Q: The target is elongation factor P: MKAAMELRQGNVYVKDNTPYLILKADRHQSTSGKKARAAEMKFKIKDLISGKVQEITVLSTDMMNDIILDRAQMQYLYQMDGEYYFMNQETFEQMTLTEDDLGDAVDFLVDEMVIQVLLYEERAVGVELPNTVVREITYTEPGLKGDTIGRATKPATIETGYQLQVPLFCNIGDKIRIDTRTGEYMERAN

The starting minibinder is: RTIEERALAFFDSEMAKADAAEQAIVRRYLDEYRRAGGRMSRSDLFDLFKRLLRELPELRRRR

Backbone model:
């Protein structure tokens, strides 16, 4: 248990058996009308079960049930009928995640990739990818075409089918580093 | 738990879930594990289980 003023972005708390991730925490003093009695915390929070985002205001002294989520390193095995199968590297226990569970992570998912799965009471409530990945370009156009002179970037497709903008000097077969949080090209990694 | 205990628990769990055709597949991989003396590195054991788990969906797909 911690007071609301002790919580920061990235902290998780439980209310009514539901885990909430704090996305943003701001200290706020009420000055409306008369002098404010007590400081408040304004939290932008995510319900980790529903995925819904909302804002709440609490007294800075309100006690909150903070927790630390369990993390499991899971290796991707295969996909079948929209379900993605993983196995825990330590325990060999299996877990199935949906596209909704994975979100944008599916754009980078390759055989044998290891991700972290965030757990609340054995339920997957989030995934974390490595911050960067190296992937191979499987299709892109030549750097210059007739009336397209002057473009800074061009579309390229990587081995997962994900499409992103790359510099004109990139070619089919190049390996590139991609920021998994933005989906953007960082550098060639040949 | 030891890695050997986890391995045997994995095989017991897969055998319990399996129908007769699937049990034959699970038994083939269990036999491979036993031929290694019941001792494999974590990496080798993970690869063994991965091969097993990939073979089972193929059989189920044909049903």
């Amino acid at each position: 248990m911690k007071a609301a003023m002790e919580l920061r972005q990235g902290n998780v708390y439980v209310k009514d058996n539901t885990p909430y991730l704090i996305l943003k925490a701001d200290r706020h003093q009420s000055t409306s009308g008369k002098k404010a009695r007590a400081a408040e915390m304004k939290f932008k929070i995510k319900d980790l079960i529903s995925g819904k985002v909302q804002e709440i205001t609490v007294l800075s002294t309100d006690m909150m049930n903070d927790i630390i989520l369990d993390r499991a390193q899971m290796q991707y095995l295969y996909q079948m009928d929209g379900e993605y199968y993983f196995m825990n590297q330590e325990t060999f226990e299996q877990m199935t995640l949906t596209e909704d569970d994975l979100g944008d992570a599916v754009d980078f998912l390759v055989d044998e990739m290891v991700i972290q799965v965030l757990l609340y009471e054995e339920r997957a409530v989030g995934v974390e990818l490595p911050n960067t990945v190296v992937r191979e370009i499987t299709y892109t156009e030549p750097g210059l075409k007739g009336d397209t002179i002057g473009r800074a970037t061009k579309p390229a497709t990587i081995e997962t089918g994900y499409q992103l903008q790359v510099p004109l000097f990139c070619n089919i077969g190049d390996k590139i580093r991609i920021d998994t949080r933005t989906g953007e090209y960082m550098e060639r990694a040949n | 738990r030891t890695i050997e205990e986890r391995a045997l628990a994995f095989f017991d769990s897969e055998m319990a879930k399996a129908d007769a055709a699937e049990q034959a597949i699970v038994r083939r991989y269990l036999d491979e594990y036993r031929r290694a003396g019941g001792r494999m590195s974590r990496s080798d054991l993970f690869d063994l289980f991965k091969r097993l788990l990939r073979e089972l969906p193929e059989l189920r797909r044909r049903r």

A: All structures and binding outcomes here are computed, not measured.

Q: In binder helix 3, L45 touches target F92, and L53 touches target M87 and Q94. Predict the consequence of L45Q with L53M for engagement.

A: Probably weaker engagement, so the starting design remains the incumbent. The mutant cannot be placed reliably. Polar glutamine may suit the aromatic F92 poorly, but either replacement could be responsible.

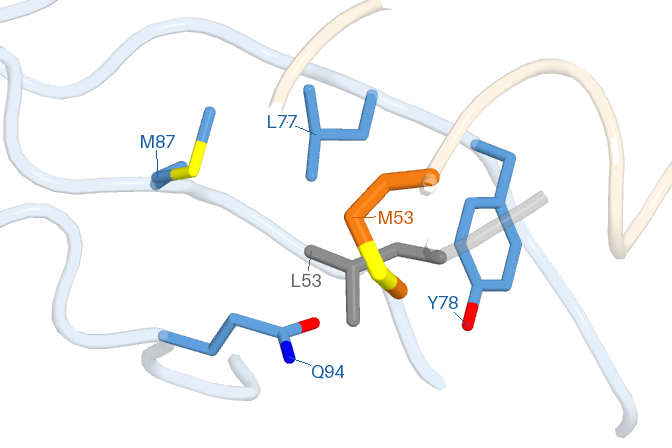
L53M near target L77, Y78, M87 and Q94, with the old side chain gray, the new orange and target residues blue. Each close-up shows one of several predicted models, with close polar atoms joined by dashes; the text goes by what most predictions agree on, which may be fewer bonds.

Q: R6, in binder helix 1, rests against target T91 and F92. Should R6Q with L53Q go into affinity maturation?

A: No; the pair is predicted to undermine binding. No dependable pose emerges, perhaps because glutamine replaces a hydrophobic partner of target M87.

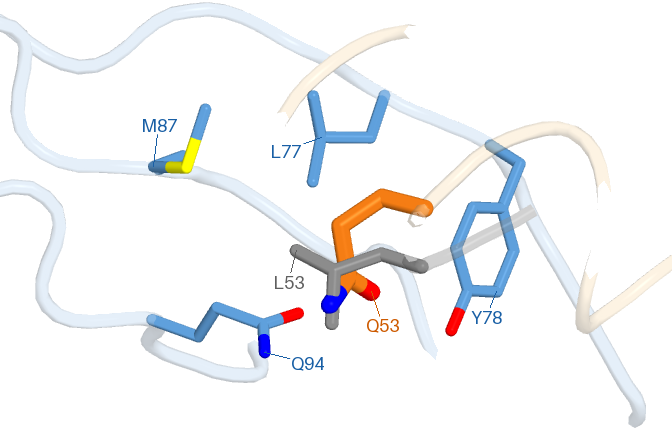
L53Q near target L77, Y78, M87 and Q94.

Q: Binder I3 touches target F92, and R61 touches target M80. Does I3M with R61F improve on the incumbent?

A: No, predicted binding is on a par, and neither is kept. M3 has no stable contact and F61 only grazes M80, suggesting that the original contacts contribute little.

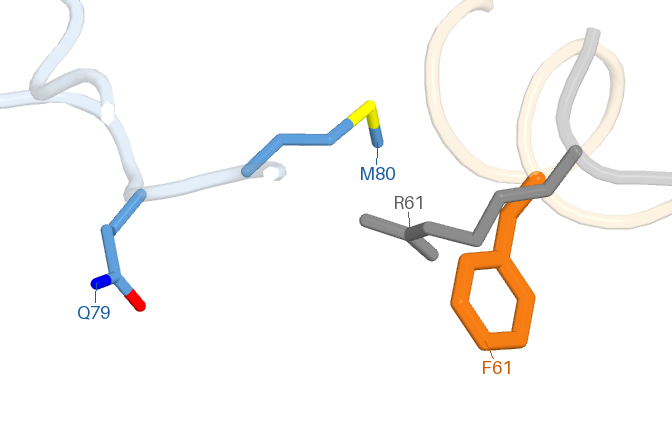
R61F near target Q79 and M80.

Q: Binder F46 and F49 both meet target M87 and F92, with F46 also reaching target Q75 and Q89. What follows from F46L with F49M?

A: Probably weaker engagement. The docking is uncertain; losing both rings may leave this hydrophobic patch poorly covered.

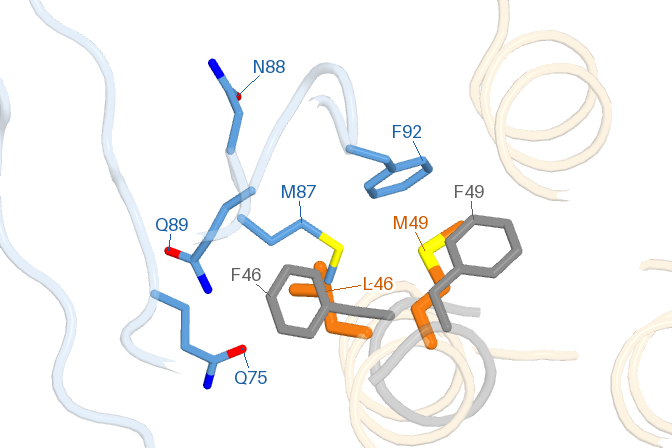
F46L and F49M near target Q75, M87, Q89 and F92.

Q: Should F46H, on that same patch, go forward with R61M, beside target M80?

A: No; together they are expected to weaken binding. The complex is poorly defined, and histidine may be too polar for the patch.

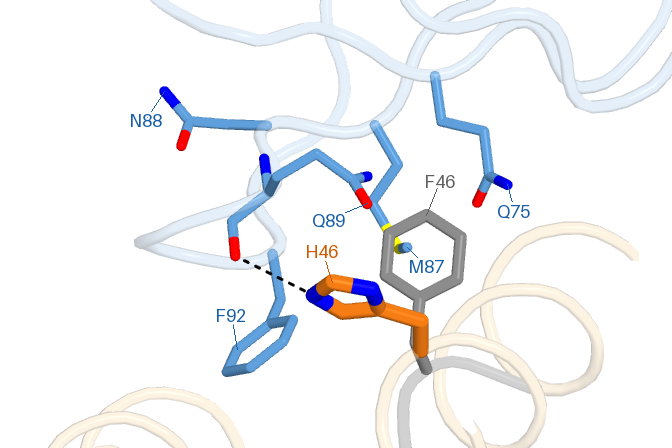
F46H near target Q75, M87, Q89 and F92.

Q: Does F49W alone, facing target M87 and F92, improve binding?

A: No, predicted binding declines sharply. No convincing pose remains, probably because the larger indole does not fit.

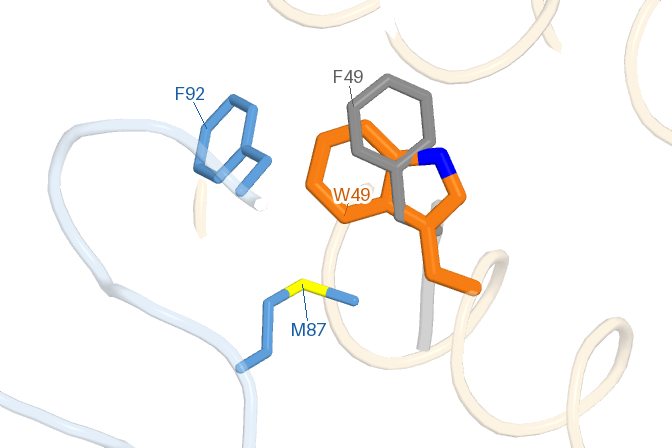
F49W near target M87 and F92.

Q: Binder R6 lies against target T91 and F92, while D47 has no regular partner. Predict the effect of R6N with D47R.

A: Probably stronger engagement, making this mutant the incumbent. N6 keeps those contacts and hydrogen-bonds to the target's E90 backbone, while binder F10 reaches F92. The short amide may explain the gain, although R47, still without a partner, could contribute.

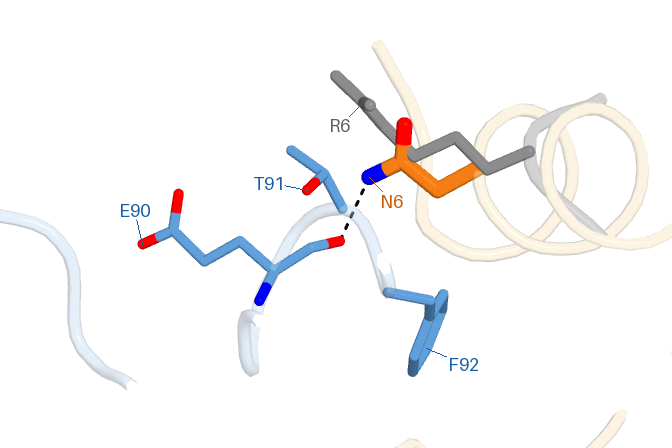
R6N near target E90, T91 and F92.

Q: Binder L53 contacts target M87 and Q94, and R61 now brushes target Y78. Should L53Y with R61V advance?

A: No; the pair is predicted to undermine binding. Y53 adds hydrogen bonds to the target backbone at F92 and Q94, but V61 loses contact and the binder shifts. Binder E14 loses its bond to Q94, and F46 leaves target Q89 and F92. Accommodating tyrosine may cost more than its bonds repay.

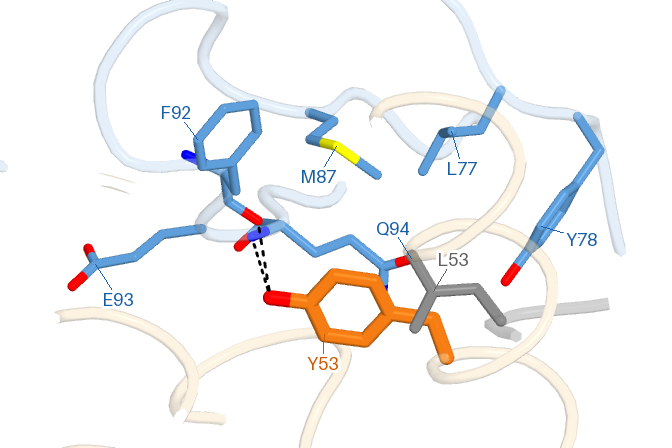
L53Y near target M87, F92 and Q94.

Q: Does F49Y, over target M87 and F92, with R61I, near target Y78, beat the incumbent?

A: No, modelled binding falls steeply. The placement is unreliable; the added hydroxyl may crowd a nonpolar site, though its effect is not isolated.

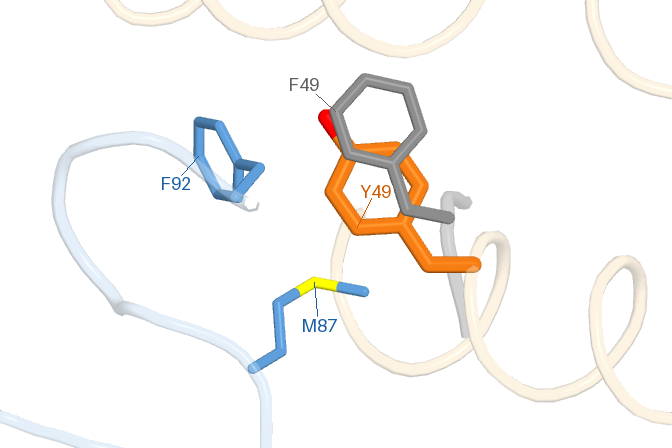
F49Y near target M87 and F92.

Q: Binder F46 sits among target Q75, M87, Q89 and F92. Predict the consequence of F46I.

A: Probably stronger engagement, and it is carried forward. I46 keeps the same partners. Binder A7 now meets F92, R42 meets Q89, and R47 forms a salt bridge with target E112. Binder K50 loses its own bridge to E112, and L53 leaves M87. The compact, branched side chain may let the helices settle better.

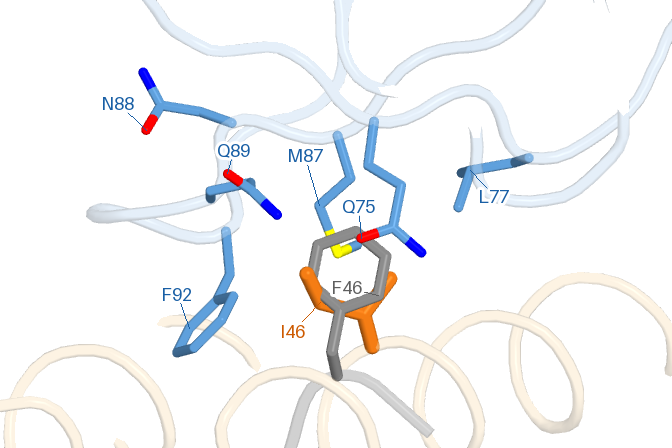
F46I near target Q75, M87, Q89 and F92.

Q: Binder L53 now leans on target Q94, and R54 on target Y78. Should L53I with R54A go forward?

A: No; binding is expected to weaken. The pose moves, I53 turns to Y78, and both A54 and binder K50 lose that ring. Alanine is plausibly too short to cover it.

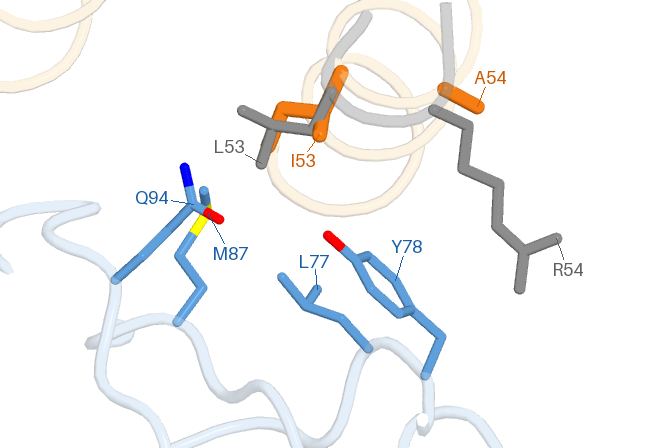
L53I and R54A near target L77, Y78, M87 and Q94.

Q: R42, in binder helix 3, touches target Q89 and F92 and hydrogen-bonds to the Q89 backbone. Does R42Y improve binding?

A: No, predicted binding declines greatly. No trustworthy pose results, suggesting that a rigid ring cannot replace arginine's flexible reach, charge and hydrogen bonding.

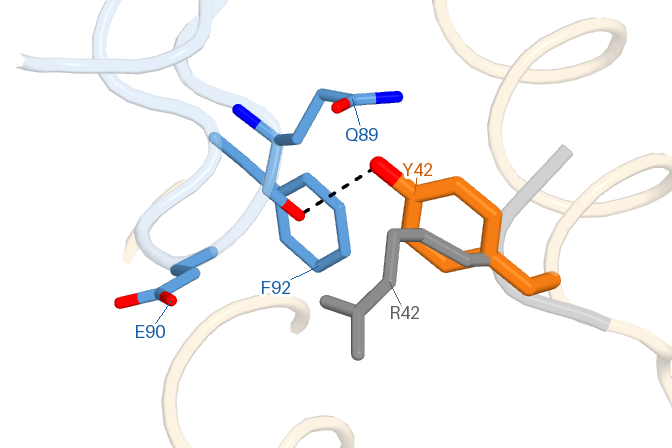
R42Y near target Q89, E90 and F92.

Q: Binder N6 bonds to the target's E90 backbone, and I46 meets target Q75, M87, Q89 and F92. What follows from N6H with I46L?

A: Probably much weaker engagement. H6 stays against target T91 and F92 but loses the bond, while L46 loses Q75 and M87. Binder K50 regains its bridge to target E112, apparently without compensating. Both the amide and the position of the branch may matter.

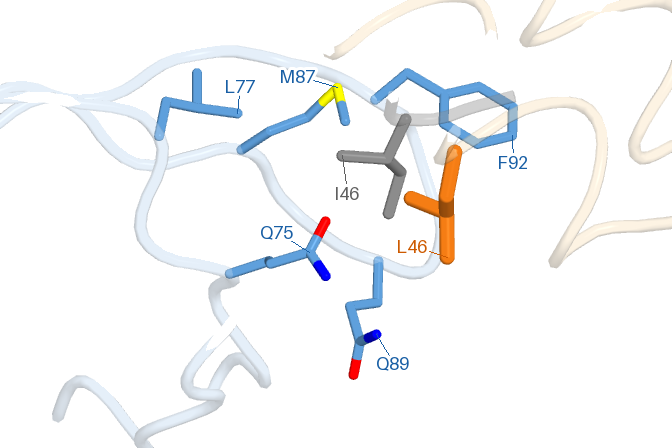
I46L near target Q75, M87, Q89 and F92.

Q: Should N6F, at that same backbone contact, advance with Q23R, at a helix 2 position with no lasting target contact?

A: No; the pair is predicted to undermine binding severely. The docking is unresolved. Phenylalanine is the likelier cause, being bulky and unable to make asparagine's hydrogen bond.

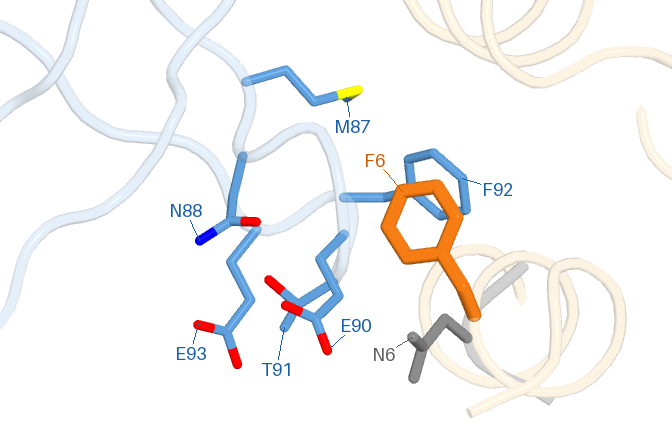
N6F laid onto the incumbent's pose, near target E90, T91 and F92.

Q: K17, in binder helix 1, grazes target Q94, where L53 also rests. Does K17Q with L53S improve on the incumbent?

A: No, computed binding is far weaker. Q17 loses contact, S53 hydrogen-bonds to Q94, and the binder shifts. Despite new contacts elsewhere, binder N6 leaves target T91 and F92, and F10 leaves target M87. Serine may be too small to support the original seating.

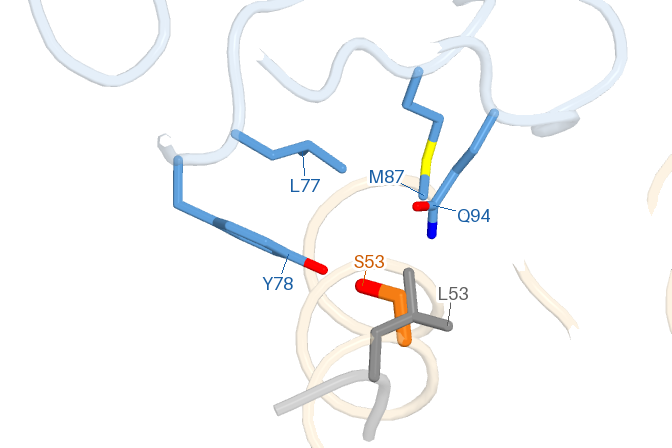
L53S near target L77, Y78, M87 and Q94.

Q: Near the binder's ends, I3 touches target F92 and R62 forms a salt bridge with target D81. Predict the effect of I3R with R62A.

A: Probably stronger engagement, so both are kept. R3 still lies against F92, A62 has no partner, and binder F10 and R42 lose F92. These contacts do not explain the gain.

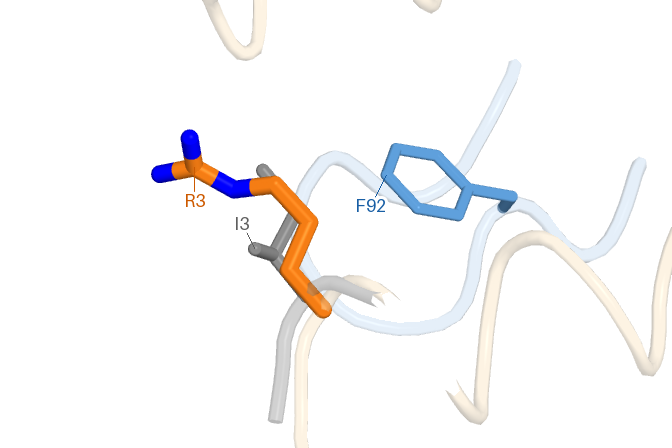
I3R near target F92.

Q: In binder helix 3, R54 touches target Y78 and P57 touches target M80. Should R54M with P57N go forward?

A: Yes; the pair is predicted to boost binding and joins the incumbent. Both contacts persist, and N57 adds a hydrogen bond to Y78. Binder L53 also reaches Y78, while R61 meets M80 and forms a salt bridge with target D81. Removing proline may relax the helix, and methionine may suit the ring, but their effects cannot be separated.

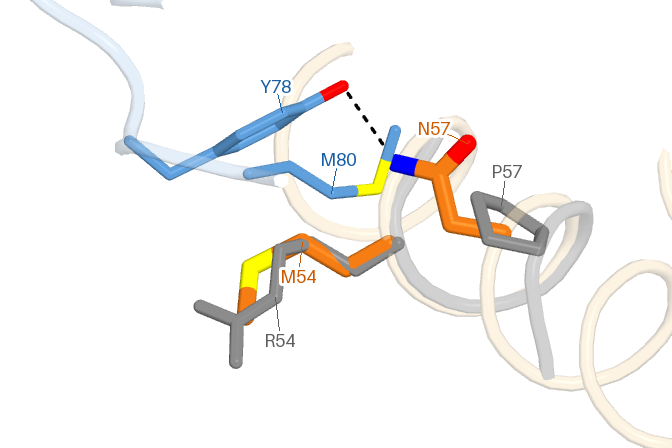
P57N and R54M near target Y78 and M80.

Q: F10, in binder helix 1, covers target M87, and R61 has those M80 and D81 contacts. Does F10G with R61I improve binding?

A: No, predicted binding drops sharply, and the incumbent stands. The mutant has no reliable placement. Glycine removes a ring and may loosen the helix, while isoleucine cannot form the salt bridge.

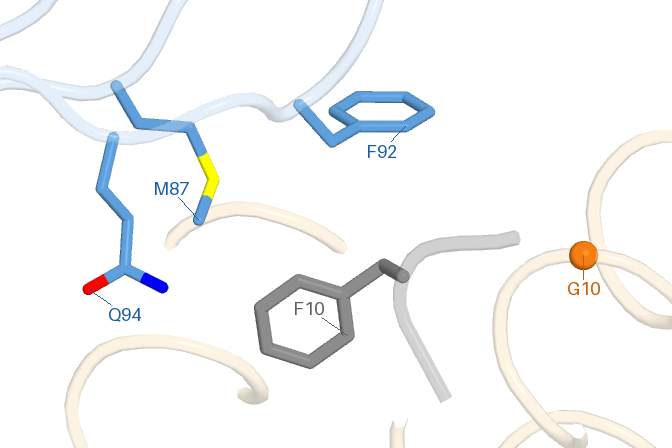
F10G laid onto the incumbent's pose, near target M87, F92 and Q94.

Q: Which design is best overall?

A: The one carrying I3R, R6N, F46I, D47R, R54M, P57N and R62A. Its interface is confidently modelled, and its predicted binding is far better than the starting design's: RTREENALAFFDSEMAKADAAEQAIVRRYLDEYRRAGGRMSRSDLIRLFKRLLMELNELRRAR

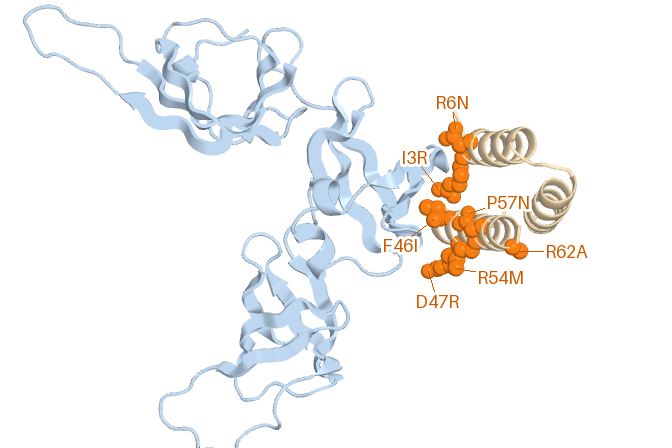
The final complex, with the target pale blue, the binder pale orange and side chains differing from the start as orange spheres.

Q: What does this target want from a binder?

A: The predictions favor closely fitted hydrophobic cover for target M87 and F92, supplied by binder I46 and F49 with A7, F10 and L45 alongside. Around that patch they favor polar partners: binder N6 and R42 for the target backbone at E90 and Q89, E14 for target Q94, and positive R47, K50 and R61 for target E112, D111 and D81. Target Y78 is served by nonpolar binder L53 and M54 and the amide of N57.

The clearest things to avoid are F49W and R42Y, each predicted to be very damaging alone. The predictions also disfavor other replacements of F49, leucine or histidine at 46, rings at 6, glycine at 10 and replacing L53, though that evidence comes from paired replacements. Extra hydrogen bonds seem to offer little when the binder shifts and loses its hydrophobic packing.